User: The target is a DUF433 domain-containing protein from Terriglobia.

Target sequence: MADLPTNEYVEIREGSYYFIVGTRIGLDVLVYAYRRGKTPEALLEAYPSIGSLAKVHGVIAFILEHPQAVESYLRELDALWDKFRKEHPIPDDMMERFRRTQEELARRSA

Starting binder: MVTIKELLDLAFDMIQWIKKKLKIMKKKLKKKGSKNIKIYLDRNPDIKEFLKLIDQIIDELKKEAKKNPEKNPKELNKVMTEKKEIKKEIEQ

Predicted complex (target, then binder):
């Protein structure tokens, strides 16, 4: 369980998941977009339901104040998804068909 | 040399796999609510890659239908309908 707190911009829902208050945007989505170098203005443009630049800055401030807890949270999410992927793998024959078709359709558009 | 039948078969098989995976995810999220399905999709690039290829297959099948208008729009419509149902389920 992550030791990540909450504030007026970031809330925990459904027992385990952090969201930006008033939205369906997960905290992890904004963390990764911010780390890729998006400005607060670009974040608001990409995620308009946040509603204001003040809220974007509030989430950024939260991320910057809790760097280790945010990282621990992201690792727990990654581990959960890795577990789901391993328990329900794509059949090998489907992956081969996928790759062959993807290559063929790319070739047709060239 | 991928045929129209092979494109359709793959699209339907990928759709059924996506539906099965979404059902399993929702079952595991039952205690935690349904609002997290988008997070699972962002962490499951396989589903996104399959949906992309399904779109490419639909586009290719539309091109073939224009060349041969009398051929088989029924299966194309089924693929398009099933993809819409997946989108609806994701948006819940």
């Amino acid at each position: 369980m992550a030791d990540l707190p909450t504030n007026e911009y970031v809330e925990i829902r459904e027992g385990s998941y952090y969201f930006i208050v008033g939205t369906r945007i997960g905290l992890d989505v904004l963390v990764y977009a911010y780390r890729r170098g998006k400005t607060p203005e670009a974040l608001l443009e990409a995620y308009p339901s946040i509603g204001s630049l003040a809220k974007v800055h509030g989430v950024i401030a939260f991320i910057l104040e809790h760097p280790q807890a945010v990282e621990s949270y992201l690792r727990e999410l990654d581990a959960l998804w890795d577990k789901f992927r391993k328990e329900h793998p794509i059949p090998d024959d489907m992956m081969e068909r996928f790759r062959r078709t993807q290559e063929e359709l790319a070739r047709r558009s060239a | 040399m991928v045929t129209i039948k092979e494109l359709l078969d793959l699209a339907f098989d990928m759709i059924q796999w996506i539906k099965k995976k979404l059902k399993i995810m929702k079952k595991k999220l039952k205690k935690k609510g349904s609002k997290n399905i988008k997070i699972y999709l962002d962490r499951n690039p396989d589903i996104k890659e399959f949906l992309k290829l399904i779109d490419q297959i639909i586009d290719e099948l539309k091109k073939e239908a224009k060349k041969n208008p009398e051929k088989n729009p029924k299966e194309l419509n089924k693929v398009m309908t099933e993809k819409k149902e997946i989108k609806k389920e994701i948006e819940q």

Reply: All structures and binding changes discussed here are computational predictions, not laboratory measurements.

User: What happens if the binder changes K to L at position 28, Y to R at position 40 and D to E at position 46?

Reply: Computed binding stays about level, so the start remains the reference. E46 gains a salt bridge to target R85, but those to target E87 and D28 disappear. R40 gives up the tyrosine's aromatic packing and sits near the target's like-charged R36. Gains and losses may cancel.

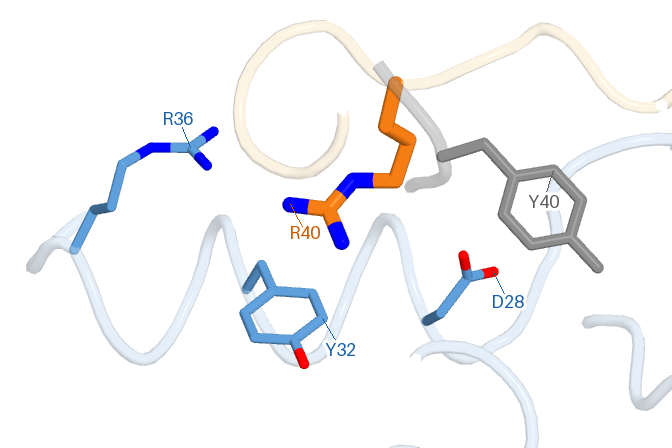
Y to R at position 40 near target D28, Y32 and R36, with the old side chain gray, the new one orange and target residues blue. Here and below, any dashes link polar atoms that lie close in one sampled model; the text follows the consensus of the predictions, so the two can differ.

User: What about the same mutations at 40 and 46, with I to L at position 39?

Reply: This mutant roughly ties with the reference in silico. In helix 2, L39 loses the isoleucine's contacts with target Y17, F19 and W81, while R40 pairs with target D28, perhaps compensating.

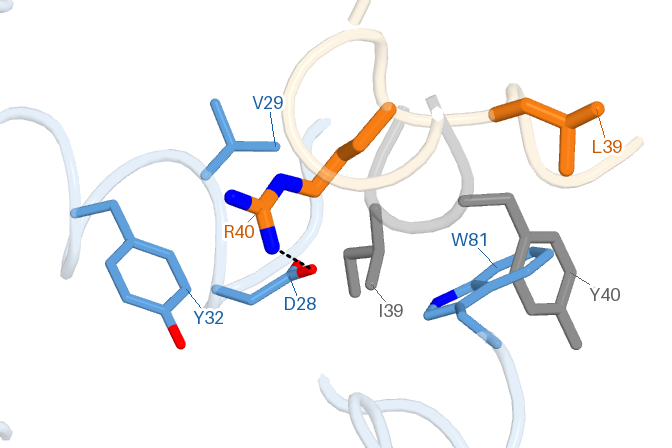
Y to R at position 40 and I to L at position 39, with target D28, V29, Y32 and W81.

User: And L to M at position 7, K to R at position 35 and F to N at position 50?

Reply: Computed binding hardly moves. The smaller, polar N50 keeps target F98 but loses I90 and M94, while M7 reaches target E104 and L105. R35 trades a backbone hydrogen bond to target E14 for contact with the positive R24.

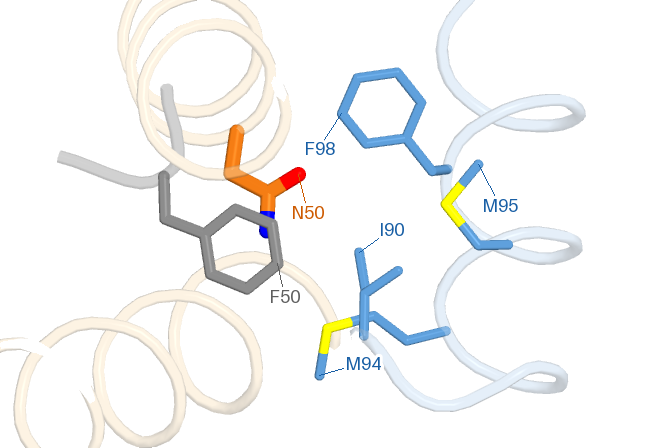
F to N at position 50, with target I90, M94 and F98.

User: How about Y to L at position 40, R to D at position 43 and D to Y at position 46?

Reply: Computed binding goes down. Reversing the charge at 43 removes salt bridges to target D28 and D78, a plausible cause. Y46 finds target F84 and R85, but the binder shifts and loses some packing against target F98 and T101.

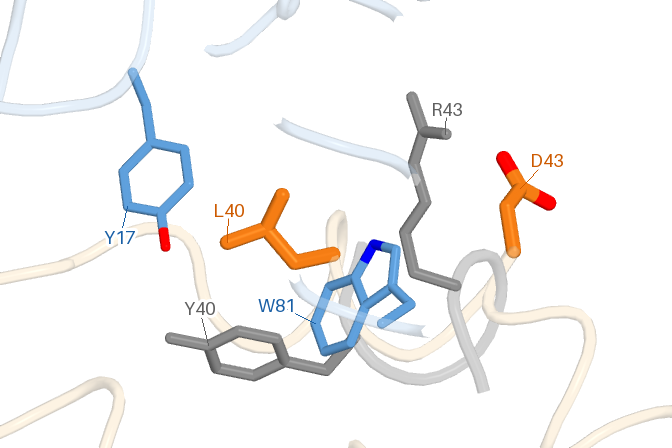
R to D at position 43 and Y to L at position 40, with target Y17 and W81.

User: What of E to Q at position 60 and E to R at position 91?

Reply: The mutant performs much like the reference in silico. Q60 still touches target L105 but loses the salt bridge to R108, suggesting that this pair is dispensable. Binder position 91 makes no stable contact either way.

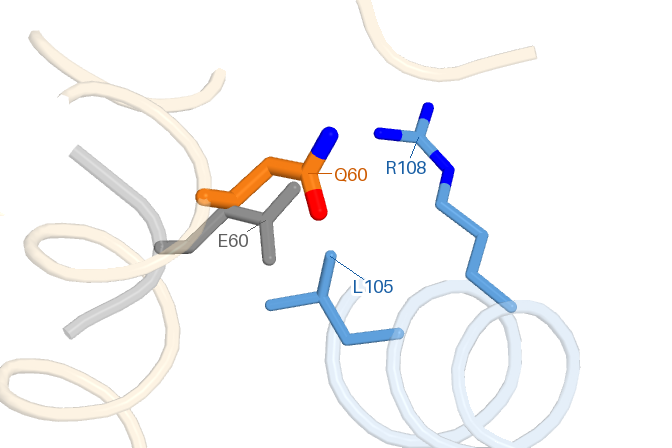
E to Q at position 60, with target L105 and R108.

User: And L to K at position 10 with Q to E at position 92?

Reply: Computed binding goes down sharply. The mutant cannot be placed reliably, so its contacts are unknown. In the reference, L10 lies against target R97 and T101, while Q92 has no lasting contact. Putting a positive charge beside that arginine is the likelier culprit.

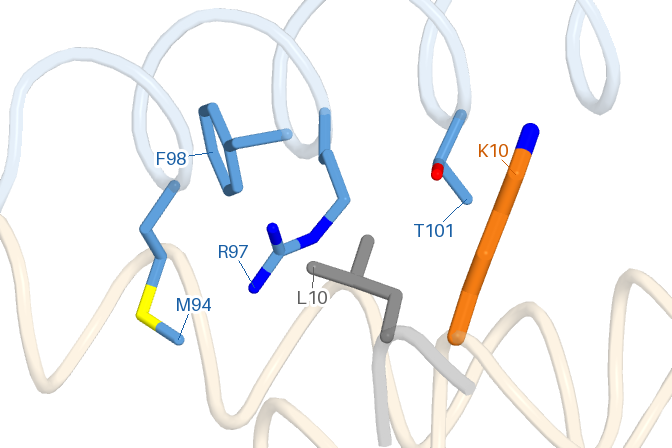
L to K at position 10, with target R97 and T101.

User: What about K to M at position 32, N to K at position 36 and D to E at position 46?

Reply: This mutant outperforms the start in silico and becomes the reference. M32 settles against target Y17 and W81, rings that probably suit methionine better than lysine. K36 meets target R24, and E46 forms a salt bridge with target R85. The credit cannot be divided among them.

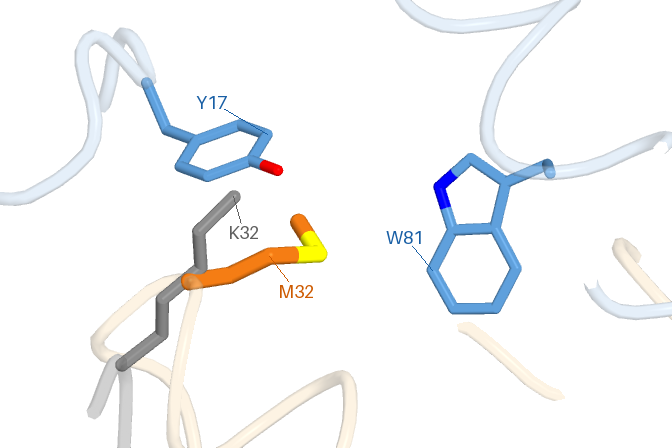
K to M at position 32, with target Y17 and W81.

User: And W to S at position 17, K to L at position 21 and M to W at position 25?

Reply: Computed binding goes down. In helix 1, W17 loses its hydrogen bonds to the target backbone at H88 and P89, and K21 those at F84 and R85. Serine is probably too short, and leucine's side chain has no donor. W25's added contact with target W81 apparently cannot compensate.

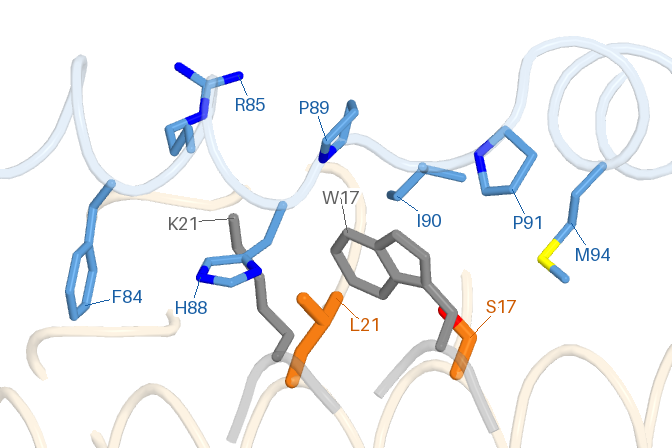
K to L at position 21 and W to S at position 17, with target F84, R85, H88 and P89.

User: How does K to L at position 28 fare with N to A at position 44?

Reply: Computed binding goes up, and both mutations join the reference. L28 adds target L80 to the lysine's contacts with W81 and F84, while A44 stays against target F84. Nonpolar side chains plausibly suit this hydrophobic patch, though L28 brings no net gain in the first mutant.

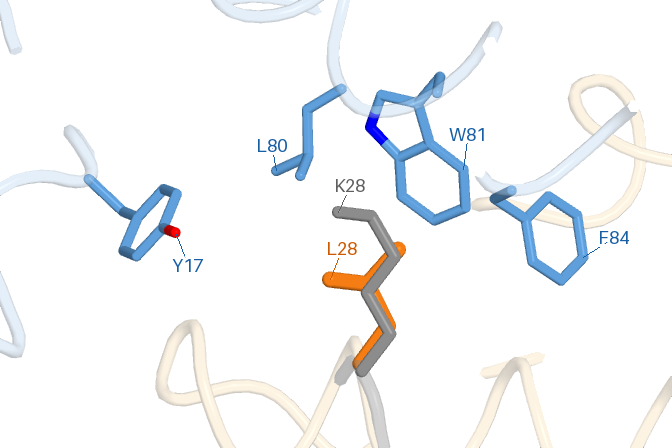
K to L at position 28, with target L80, W81 and F84.

User: And I to A at position 24 with R to K at position 43?

Reply: The pair underperforms in silico. K43 keeps the charge but loses the salt bridges to target D28 and D78, suggesting that arginine's longer, forked side chain matters. The small A24 also lets go of target E87 and H88.

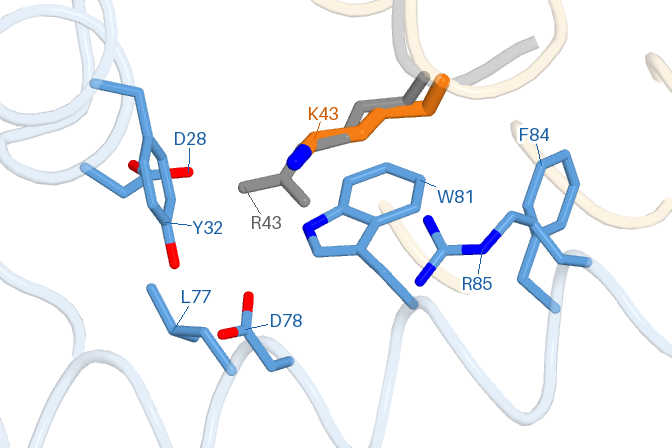
R to K at position 43, with target D28, D78 and W81.

User: What about V to I at position 2, K to N at position 36 and Y to Q at position 40?

Reply: Computed binding goes down. I2 adds contacts with target R100 and T101, but N36 loses target R24. Q40 keeps target W81 while losing V29 and a hydrogen bond to the G26 backbone. No single cause is isolated.

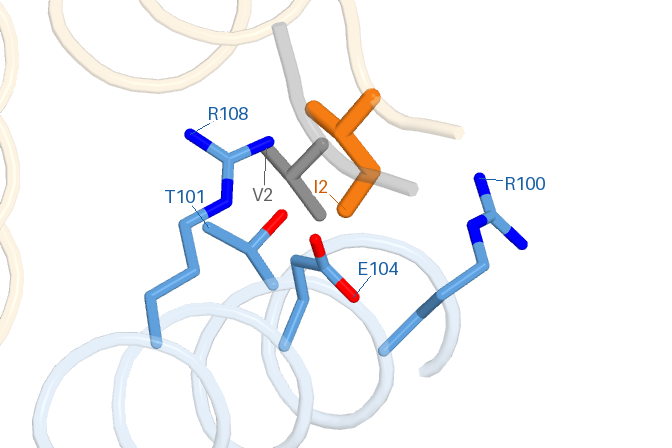
V to I at position 2, with target R100, T101 and E104.

User: And R to N at position 43, F to M at position 50 and Q to I at position 56?

Reply: In silico, this mutant underperforms. The neutral N43 hydrogen-bonds to target R85 but forfeits the arginine's salt bridges, and M50 loses target M94 and F98. These losses seem to outweigh I56's packing against target L105.

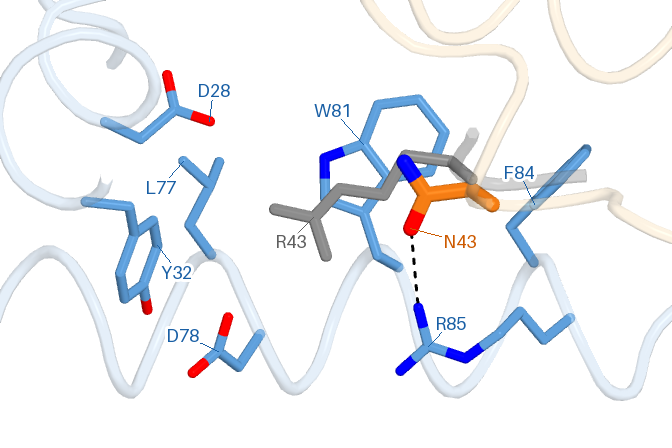
R to N at position 43, with target D28, D78 and R85.

User: What follows from K to L at position 21, G to K at position 33 and R to K at position 43?

Reply: Computed binding goes down. K33 gains a salt bridge to target E14, but K43 again misses target D28 and D78. Binder positions 21 and 17 also lose their hydrogen bonds to the target backbone.

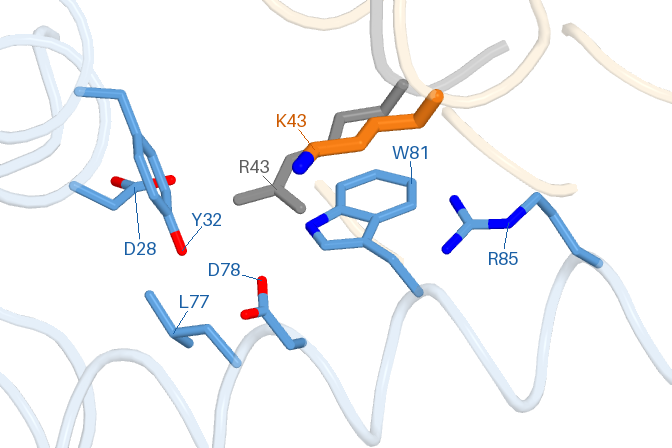
R to K at position 43, with target D28, D78 and W81.

User: And M to L at position 14, M to L at position 32 and R to M at position 43?

Reply: This combination underperforms the reference in silico. L14 adds target M94, but the uncharged M43 cannot form salt bridges. L32 loses target Y17 and only grazes W81, perhaps lacking methionine's reach.

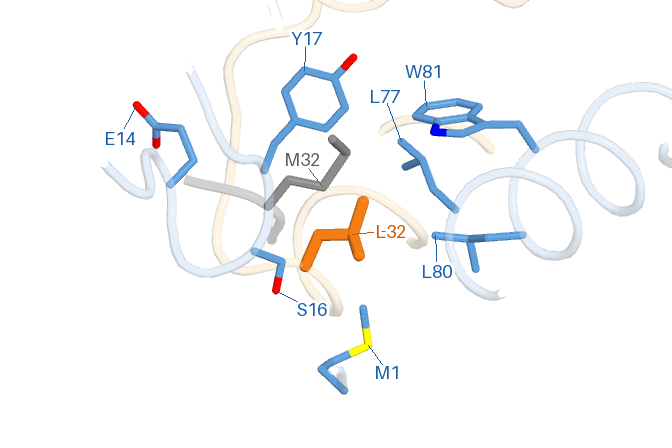
M to L at position 32, with target Y17, L80 and W81.

User: How about V to M at position 2, K to G at position 20 and F to Y at position 50?

Reply: Computed binding is essentially unchanged, and the reference stays. Y50 preserves the ring's contacts with target I90, M94 and F98, and M2 remains against target E104. G20 nearly loses target H88, at no evident net cost.

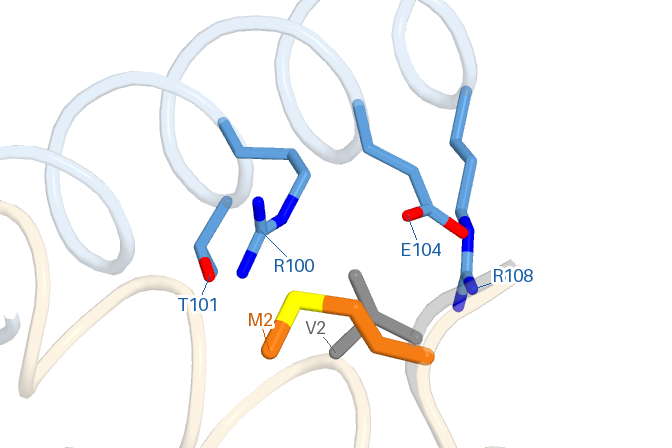
V to M at position 2, with target E104 and R108.

User: And S to A at position 34 with K to N at position 36?

Reply: Computed binding holds about steady, so neither is kept. A34 still rests against target F19, but both loop positions lose their contacts with target R24, which therefore seem to matter little.

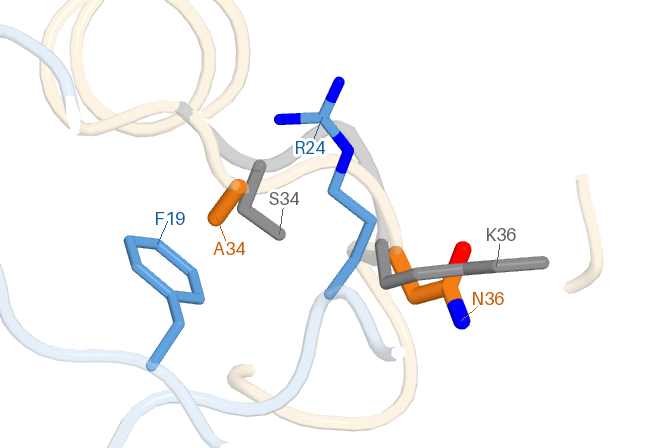
S to A at position 34 and K to N at position 36, with target F19 and R24.

User: What about D to N at position 9, Y to Q at position 40 and E to D at position 46?

Reply: Computed binding goes up, making this the reference. Q40 stays against target W81 and hydrogen-bonds to D28. As before, position 9 only brushes target R97 and position 46 touches target I90. The new bond may help, but Q40 lacks it in an earlier, underperforming mutant, so context seems to matter.

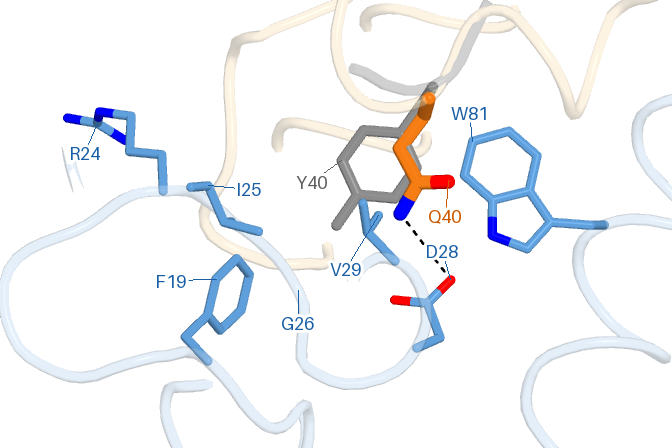
Y to Q at position 40, with target G26, D28, V29 and W81.

User: Which design is best overall?

Reply: This last mutant, which far outperforms the start in silico. It carries N9, L28, M32, K36, Q40 and A44, with position 46 back to D.

Final binder: MVTIKELLNLAFDMIQWIKKKLKIMKKLLKKMGSKKIKIQLDRAPDIKEFLKLIDQIIDELKKEAKKNPEKNPKELNKVMTEKKEIKKEIEQ

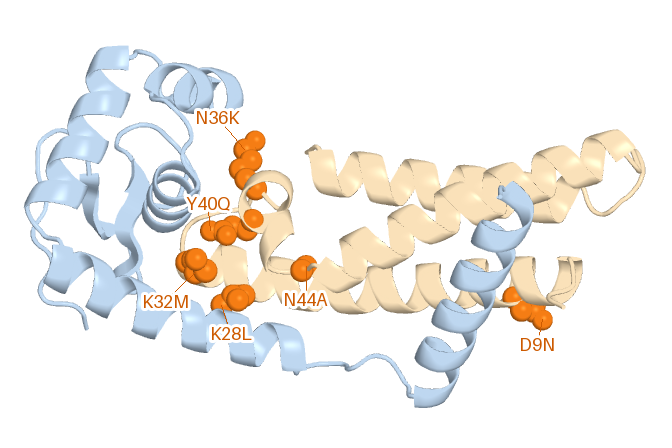
The final complex, with the target pale blue, the binder pale orange and side chains that differ from the start as orange spheres.

User: What does this target want from a binder?

Reply: The predictions favor arginine at binder position 43, bridging target D28 and D78. Every mutant replacing it underperforms, though always alongside other mutations. They also favor nonpolar L28, M32 and A44 around target Y17, W81 and F84, and the hydrogen-bond donors W17 and K21 along the target backbone from F84 to P89. Hydrophobic L10 appears worth keeping, and an aromatic ring at 50 best preserves packing on target I90, M94 and F98. Binder positions 34, 36 and 60 look more tolerant.

The predictions argue against lysine at 10, against removing the donors at 17 and 21, and against replacing R43, even with lysine.